Engineer: The site on the target, GDP-mannose 4,6-dehydratase, features a tryptophan on a helix, with a phenylalanine and several charged residues nearby. The binder is a 94-residue minibinder.

Target sequence: MKKVALITGITGQDGSFLAEFLLQKDYEVHGILRRSSSFNTGRIEHLYFDEWVRDMRQKRLINLHYGDMTDSSSLIRIIQMVQPDEIYNLAAQSHVKVSFDVPEYTAEADAIGTLRMLEAVRILGLEKKTKIYQASTSELYGLVQEVPQKETTPFYPRSPYGVAKQYGFWITKNYRESYGMFAVNGILFNHESERRGETFVTRKITLAAAA

Starting binder: GLSLKARMRMVRAFNAMGEAEALKYVRAVLNDDEALLELKMELTNAMQELEEIIKEGGEGAEKAKEEEEEVFKFLDKFVELREKVKAIEAAENQ

How do they meet?

Analyst: The binder's third and fourth helices cover the target's Trp52, Phe49, Met56 and Leu61, with salt bridges to its Glu45, Asp50, Arg57 and Lys59. All structures and outcomes here are computed predictions, untested by experiment. Each trial alters the binder and is compared with the reference, the best design so far.

Engineer: Does changing aspartate 76 to tryptophan and arginine 82 to isoleucine, both in helix 4, favour or disfavour binding?

Analyst: It strongly disfavours predicted binding. In the reference, Asp76 pairs with the target's Arg57, while Arg82 pairs with its Asp50 and rests on its Phe49. Neither replacement can form a salt bridge, but the variant has no reliable pose, and the blame cannot be divided.

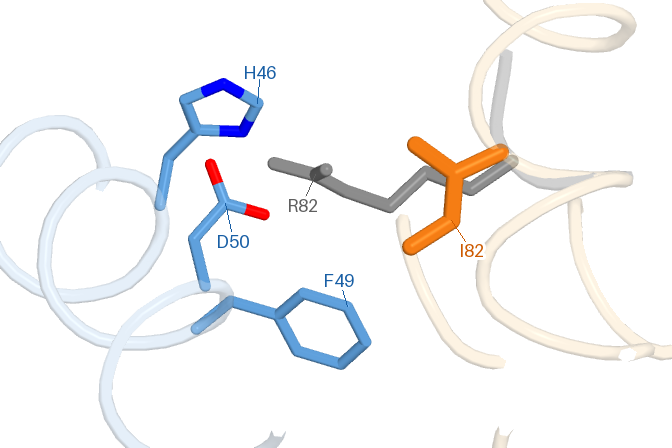
Arginine 82 to isoleucine, overlaid on the earlier pose, with the old side chain gray, the new one orange, and target His46, Phe49 and Asp50 blue. Here and below, any dashes link polar atoms that lie close in one sampled model; some don't hold up in repeat predictions, and the text doesn't count them.

Engineer: Following arginine 82 to lysine, how does the binder compare with the reference?

Analyst: It is predicted to bind comparably. Lysine keeps both the packing on the target's Phe49 and the salt bridge to its Asp50, so it seems an adequate stand-in. The reference stays.

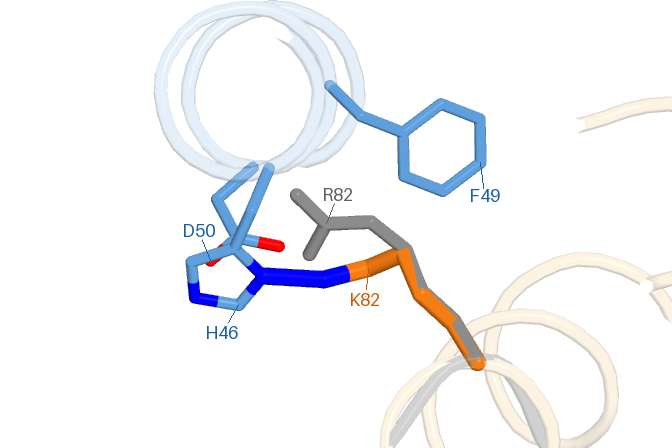
Arginine 82 to lysine, with target His46, Phe49 and Asp50.

Engineer: Briefly: arginine 82 to methionine and binding?

Analyst: No appreciable predicted effect, so it is not adopted. Methionine gives up the bridge to the target's Asp50 but packs against its Phe49 and His46. A long side chain lying on Phe49 may matter more here than the charge.

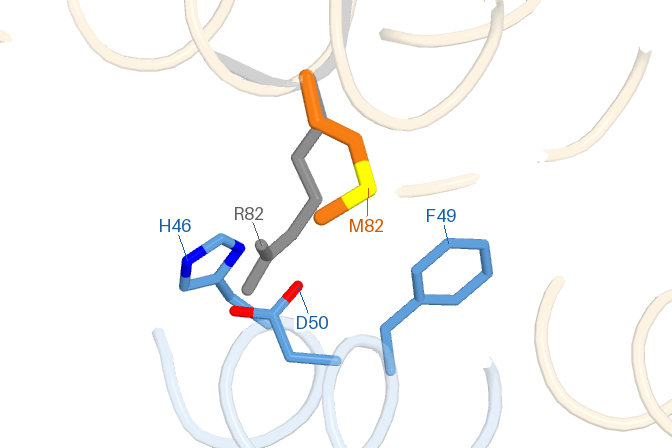
Arginine 82 to methionine, with target His46, Phe49 and Asp50.

Engineer: Should I prioritize valine 71 to isoleucine when choosing which binders to make?

Analyst: No particular reason; predicted binding is essentially unchanged. Either side chain at this helix 4 position only grazes the target's Met56, so the extra carbon appears to have little to engage.

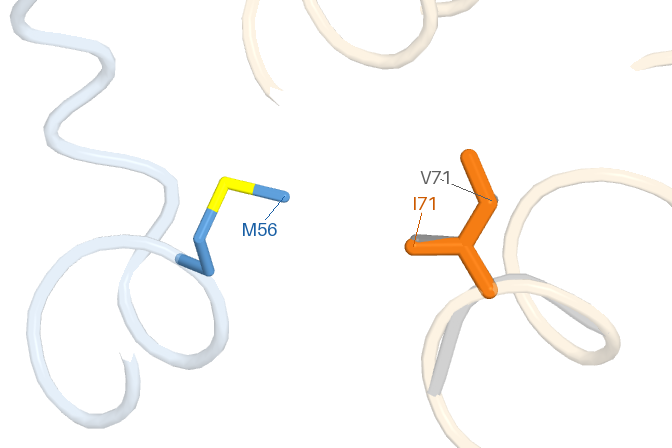
Valine 71 to isoleucine, with target Met56.

Engineer: Imagine changing lysine 40 to methionine and glutamine 48 to lysine, both in helix 3. How would affinity compare?

Analyst: Predicted affinity is higher, and this becomes the reference. Position 40 loses its salt bridge to the target's Glu45 but stays on its Trp52, plausibly a better setting for an uncharged side chain. Lys48 keeps glutamine's packing on the target's Leu61 and Asn63 and adds a hydrogen bond to Asn63. The binder's Asp33 and Leu36 also reach the target's Ile44. Either substitution, or both, could be responsible.

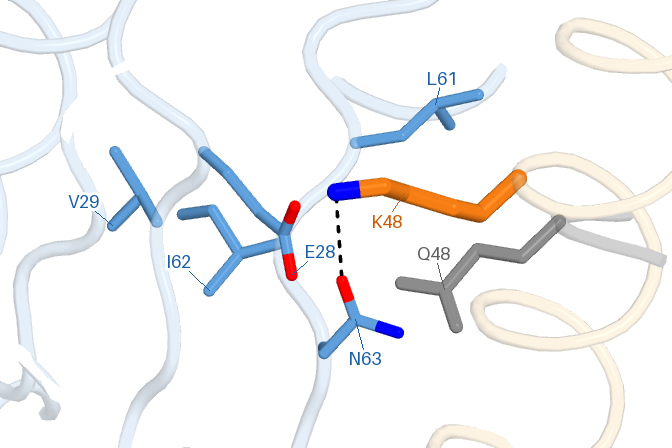
Glutamine 48 to lysine, with target Glu28, Leu61, Ile62 and Asn63.

Engineer: What does leucine 30 to lysine, in helix 2, do to the strength of the complex?

Analyst: It strengthens the modelled complex and is carried forward. Both residues pack on the target's Glu45. A positive side chain probably suits that acidic neighbour better, although no salt bridge appears. Elsewhere, the binder's Glu34 gains packing on the target's Tyr66 while Met41 loses it, and Met40 reaches the target's Phe49, so the benefit may be partly indirect.

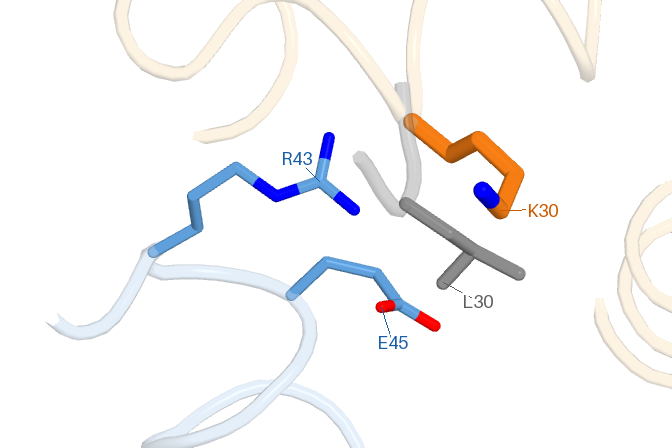
Leucine 30 to lysine, with target Arg43 and Glu45.

Engineer: Comment on how aspartate 33 to asparagine with glutamate 34 to glutamine affects binding.

Analyst: The pair disfavours predicted binding and is dropped. In helix 3, Asp33 hydrogen-bonds to the backbone of the target's Ile44 and packs on its Arg43, Ile44 and Tyr66, while Glu34 bridges to its Arg35 and packs on Tyr66. Asn33 only brushes the target, and Gln34 holds no lasting contact. This arginine-bearing patch seems to prefer acids, though the trial cannot separate the two.

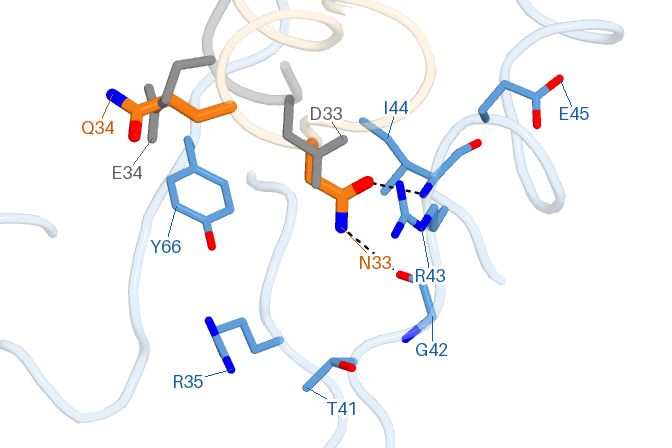
Aspartate 33 to asparagine and glutamate 34 to glutamine, with target Arg35, Arg43, Ile44 and Tyr66.

Engineer: Following leucine 36 to tyrosine and lysine 86 to arginine, how does the binder compare?

Analyst: It is predicted to bind worse than the reference, which stands. Tyr36, in helix 3, keeps leucine's packing on the target's Ile44, Glu45 and Phe49 and adds a hydrogen bond to Glu45. Arg86, in helix 4, preserves lysine's bridge to that glutamate. Those contacts do not explain the decline, but the binder's Leu37 does lose its packing on Ile44.

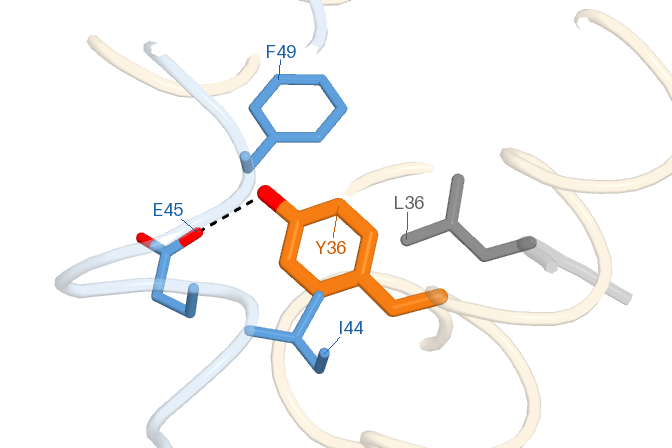
Leucine 36 to tyrosine, with target Ile44, Glu45 and Phe49.

Engineer: Briefly: phenylalanine 78 to histidine and binding?

Analyst: Impairs it, in the prediction, so phenylalanine stays. Both rings pack from helix 4 onto the target's Phe49, but histidine is smaller and more polar, and probably a poorer partner. Farther away, the binder's Asp33 loses its hydrogen bond to the backbone of the target's Ile44.

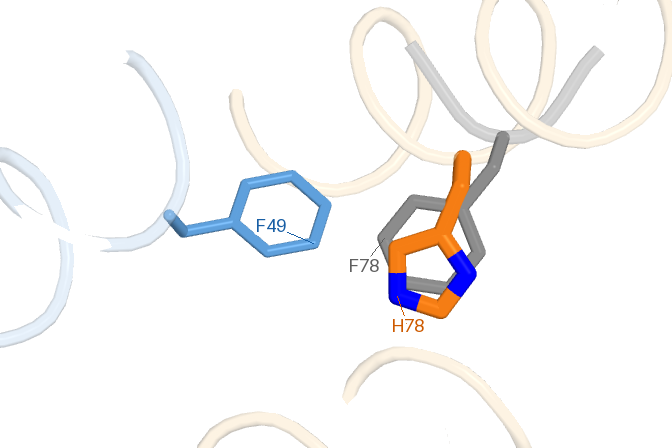
Phenylalanine 78 to histidine, with target Phe49.

Engineer: Should I prioritize leucine 36 to tyrosine on its own?

Analyst: No, deprioritize it; predicted binding falls, so tyrosine is enough to cause a decline without Arg86. It again hydrogen-bonds to the target's Glu45, and the binder's Leu37 again leaves the target's Ile44. The larger ring may disturb neighbouring packing by more than the new bond repays.

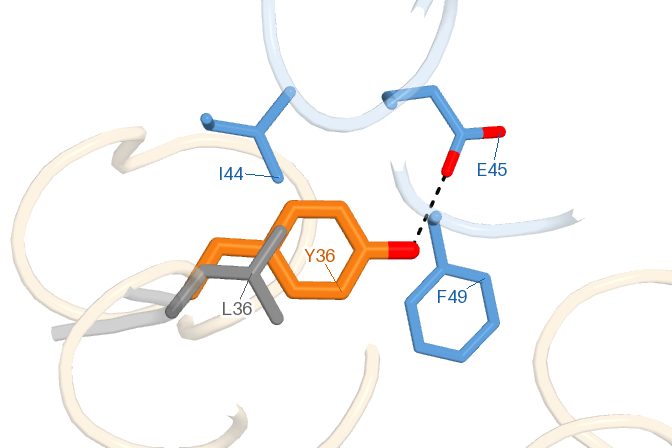
Leucine 36 to tyrosine, with target Ile44, Glu45 and Phe49.

Engineer: Imagine a version differing from the reference only by leucine 37 to methionine. How would its affinity compare?

Analyst: Predicted affinity is roughly unchanged, and the reference stays. From helix 3, leucine packs on the target's Ile44, Leu64, His65 and Tyr66. Methionine keeps these and adds its Leu33, so simply touching more of this largely hydrophobic patch seems to bring no advantage.

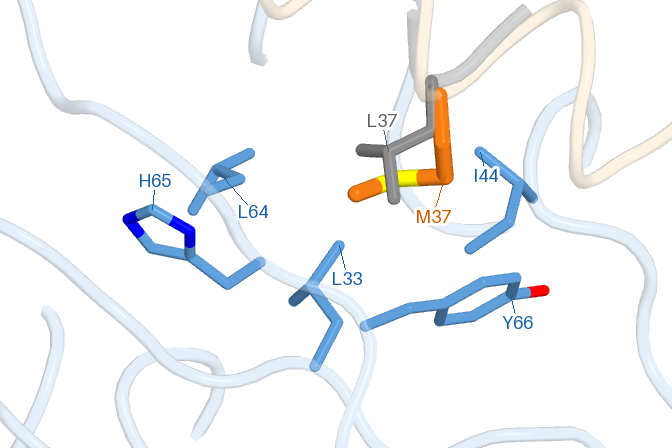
Leucine 37 to methionine, with target Leu33, Ile44, Leu64, His65 and Tyr66.

Engineer: What does leucine 37 to valine do to the strength of the complex?

Analyst: It strengthens the predicted complex, giving a new reference. Valine keeps the target's Ile44 and Tyr66, gains its Leu33, and releases its Leu64 and His65. The binder's Met40 and Met41 now pack on Leu64. Since methionine also reaches Leu33 without benefit, the likelier explanation is that a compact side chain lets its neighbours settle against the target.

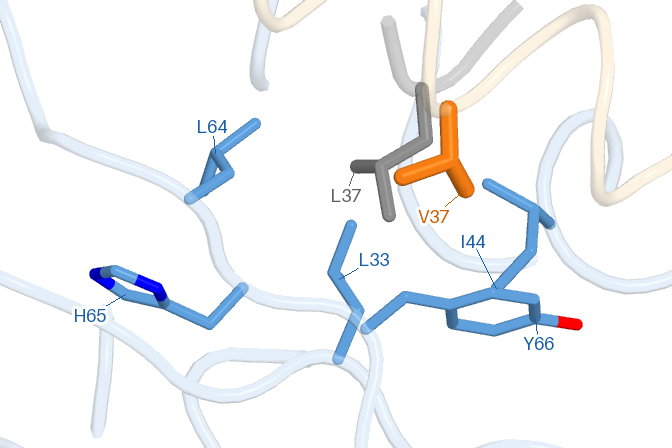
Leucine 37 to valine, with target Leu33, Ile44, Leu64, His65 and Tyr66.

Engineer: Does asparagine 31 to glycine with aspartate 76 to serine favour or disfavour binding?

Analyst: It disfavours predicted binding by a wide margin and is discarded. Asn31, in helix 2, only skims the target's Thr41 and Gly42, and glycine loses even that. Ser76 cannot keep the salt bridge to the target's Arg57, and the binder's Lys86 also loses its bridge to the target's Glu45. Both trials replacing Asp76 fare badly, which casts suspicion on that loss, but neither isolates it, and glycine could also loosen helix 2.

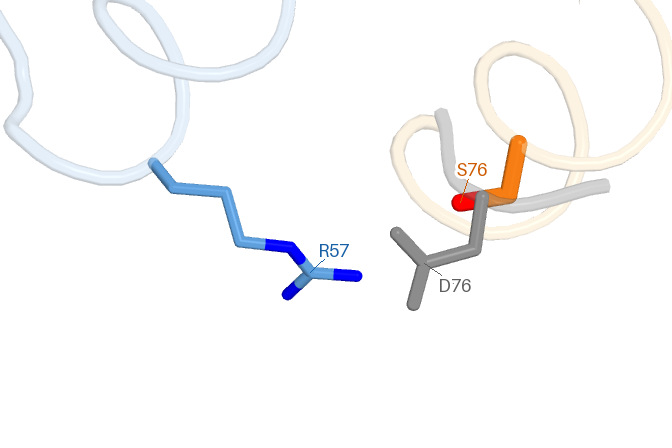
Aspartate 76 to serine, with target Arg57.

Engineer: Following valine 37 to asparagine, how does the binder compare with the reference?

Analyst: It is predicted to bind far worse, so valine stays. Asparagine retains the target's Leu33 and Tyr66 and hydrogen-bonds to the backbone of its Arg34, but loses its Ile44. Burying a polar amide among hydrophobic residues probably costs more than that bond returns. Small size alone appears insufficient.

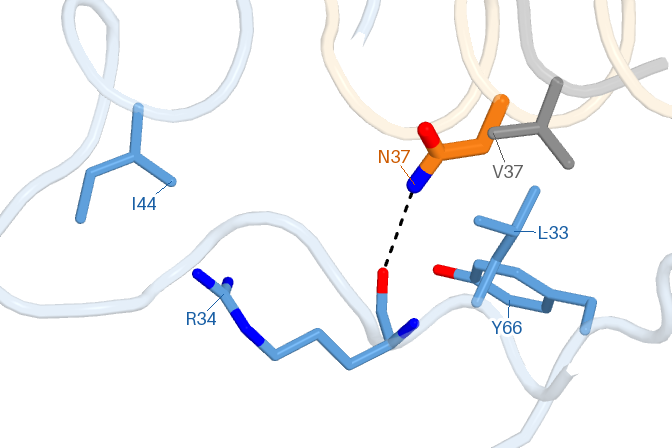
Valine 37 to asparagine, with target Leu33, Arg34, Ile44 and Tyr66.

Engineer: Briefly: lysine 86 to arginine alone and binding?

Analyst: No notable effect is predicted, and lysine remains. Either residue forms the salt bridge to the target's Glu45. This fits with Tyr36 being the liability in the earlier pair.

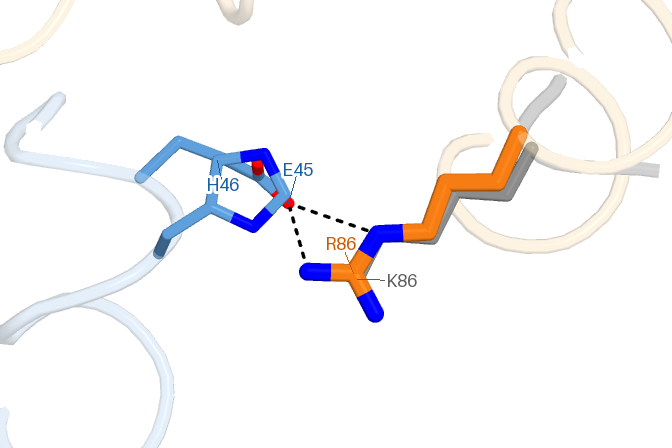
Lysine 86 to arginine, with target Glu45 and His46.

Engineer: Should I prioritize glutamate 34 to glutamine by itself?

Analyst: No; predicted binding drops, and glutamate stays. Glutamine still packs on the target's Tyr66 but loses the salt bridge to its Arg35. With shape nearly preserved, the charge is probably what counts. This may explain some of the earlier decline alongside Asn33, leaving that residue's own effect unknown.

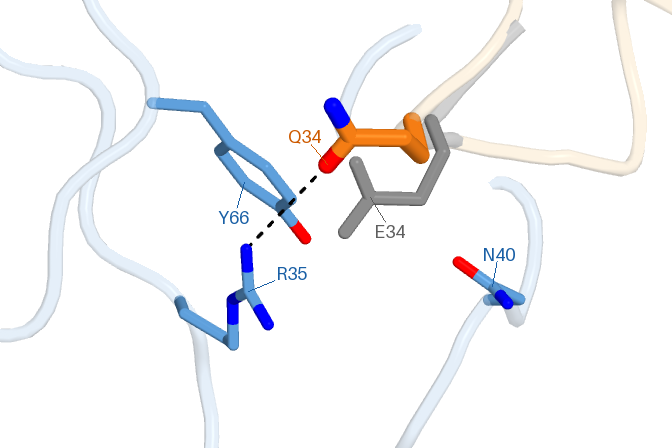
Glutamate 34 to glutamine, with target Arg35, Asn40 and Tyr66.

Engineer: Which design comes out best overall?

Analyst: The one combining leucine 30 to lysine, leucine 37 to valine, lysine 40 to methionine and glutamine 48 to lysine. It is predicted to bind far better than the starting design, with a confidently modelled interface.

Final binder: GLSLKARMRMVRAFNAMGEAEALKYVRAVKNDDEALVELMMELTNAMKELEEIIKEGGEGAEKAKEEEEEVFKFLDKFVELREKVKAIEAAENQ

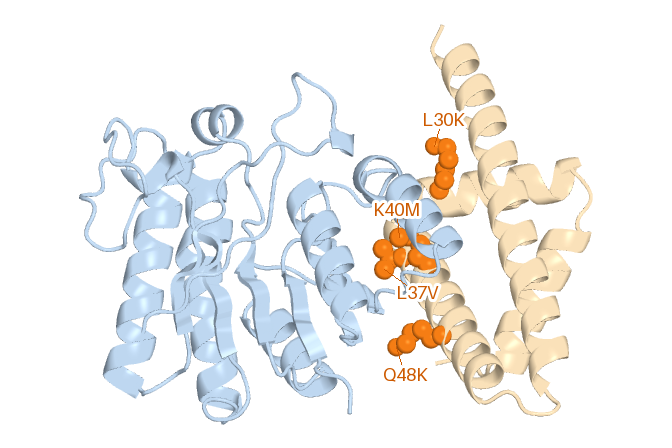
The final complex, with the target pale blue, the binder pale orange, and side chains that differ from the start as orange spheres.

Engineer: So what does this target want from a binder?

Analyst: The predictions favour a hydrophobic centre with matched charges around it. On the binder, that means compact, nonpolar Val37 against the target's Leu33, Ile44 and Tyr66, with Leu36 and Phe78 on its Phe49. Met40 lies across the target's Ile44, Phe49 and Trp52, and Lys48 hydrogen-bonds to its Asn63, though these two are supported only as a pair. The binder's Leu43, Thr44 and Leu75 also contact Trp52, but are never varied.

Around that centre, the predictions favour an acid at binder position 34 for the target's Arg35 and lysine at 30 beside its Glu45. Asp33 and Asp76 look worth keeping, on less direct evidence. Position 82 accepts arginine, lysine or methionine, and 86 accepts lysine or arginine. The choices to avoid are tyrosine at 36, asparagine at 37, histidine at 78 and glutamine at 34, even where the replacement offers a new hydrogen bond.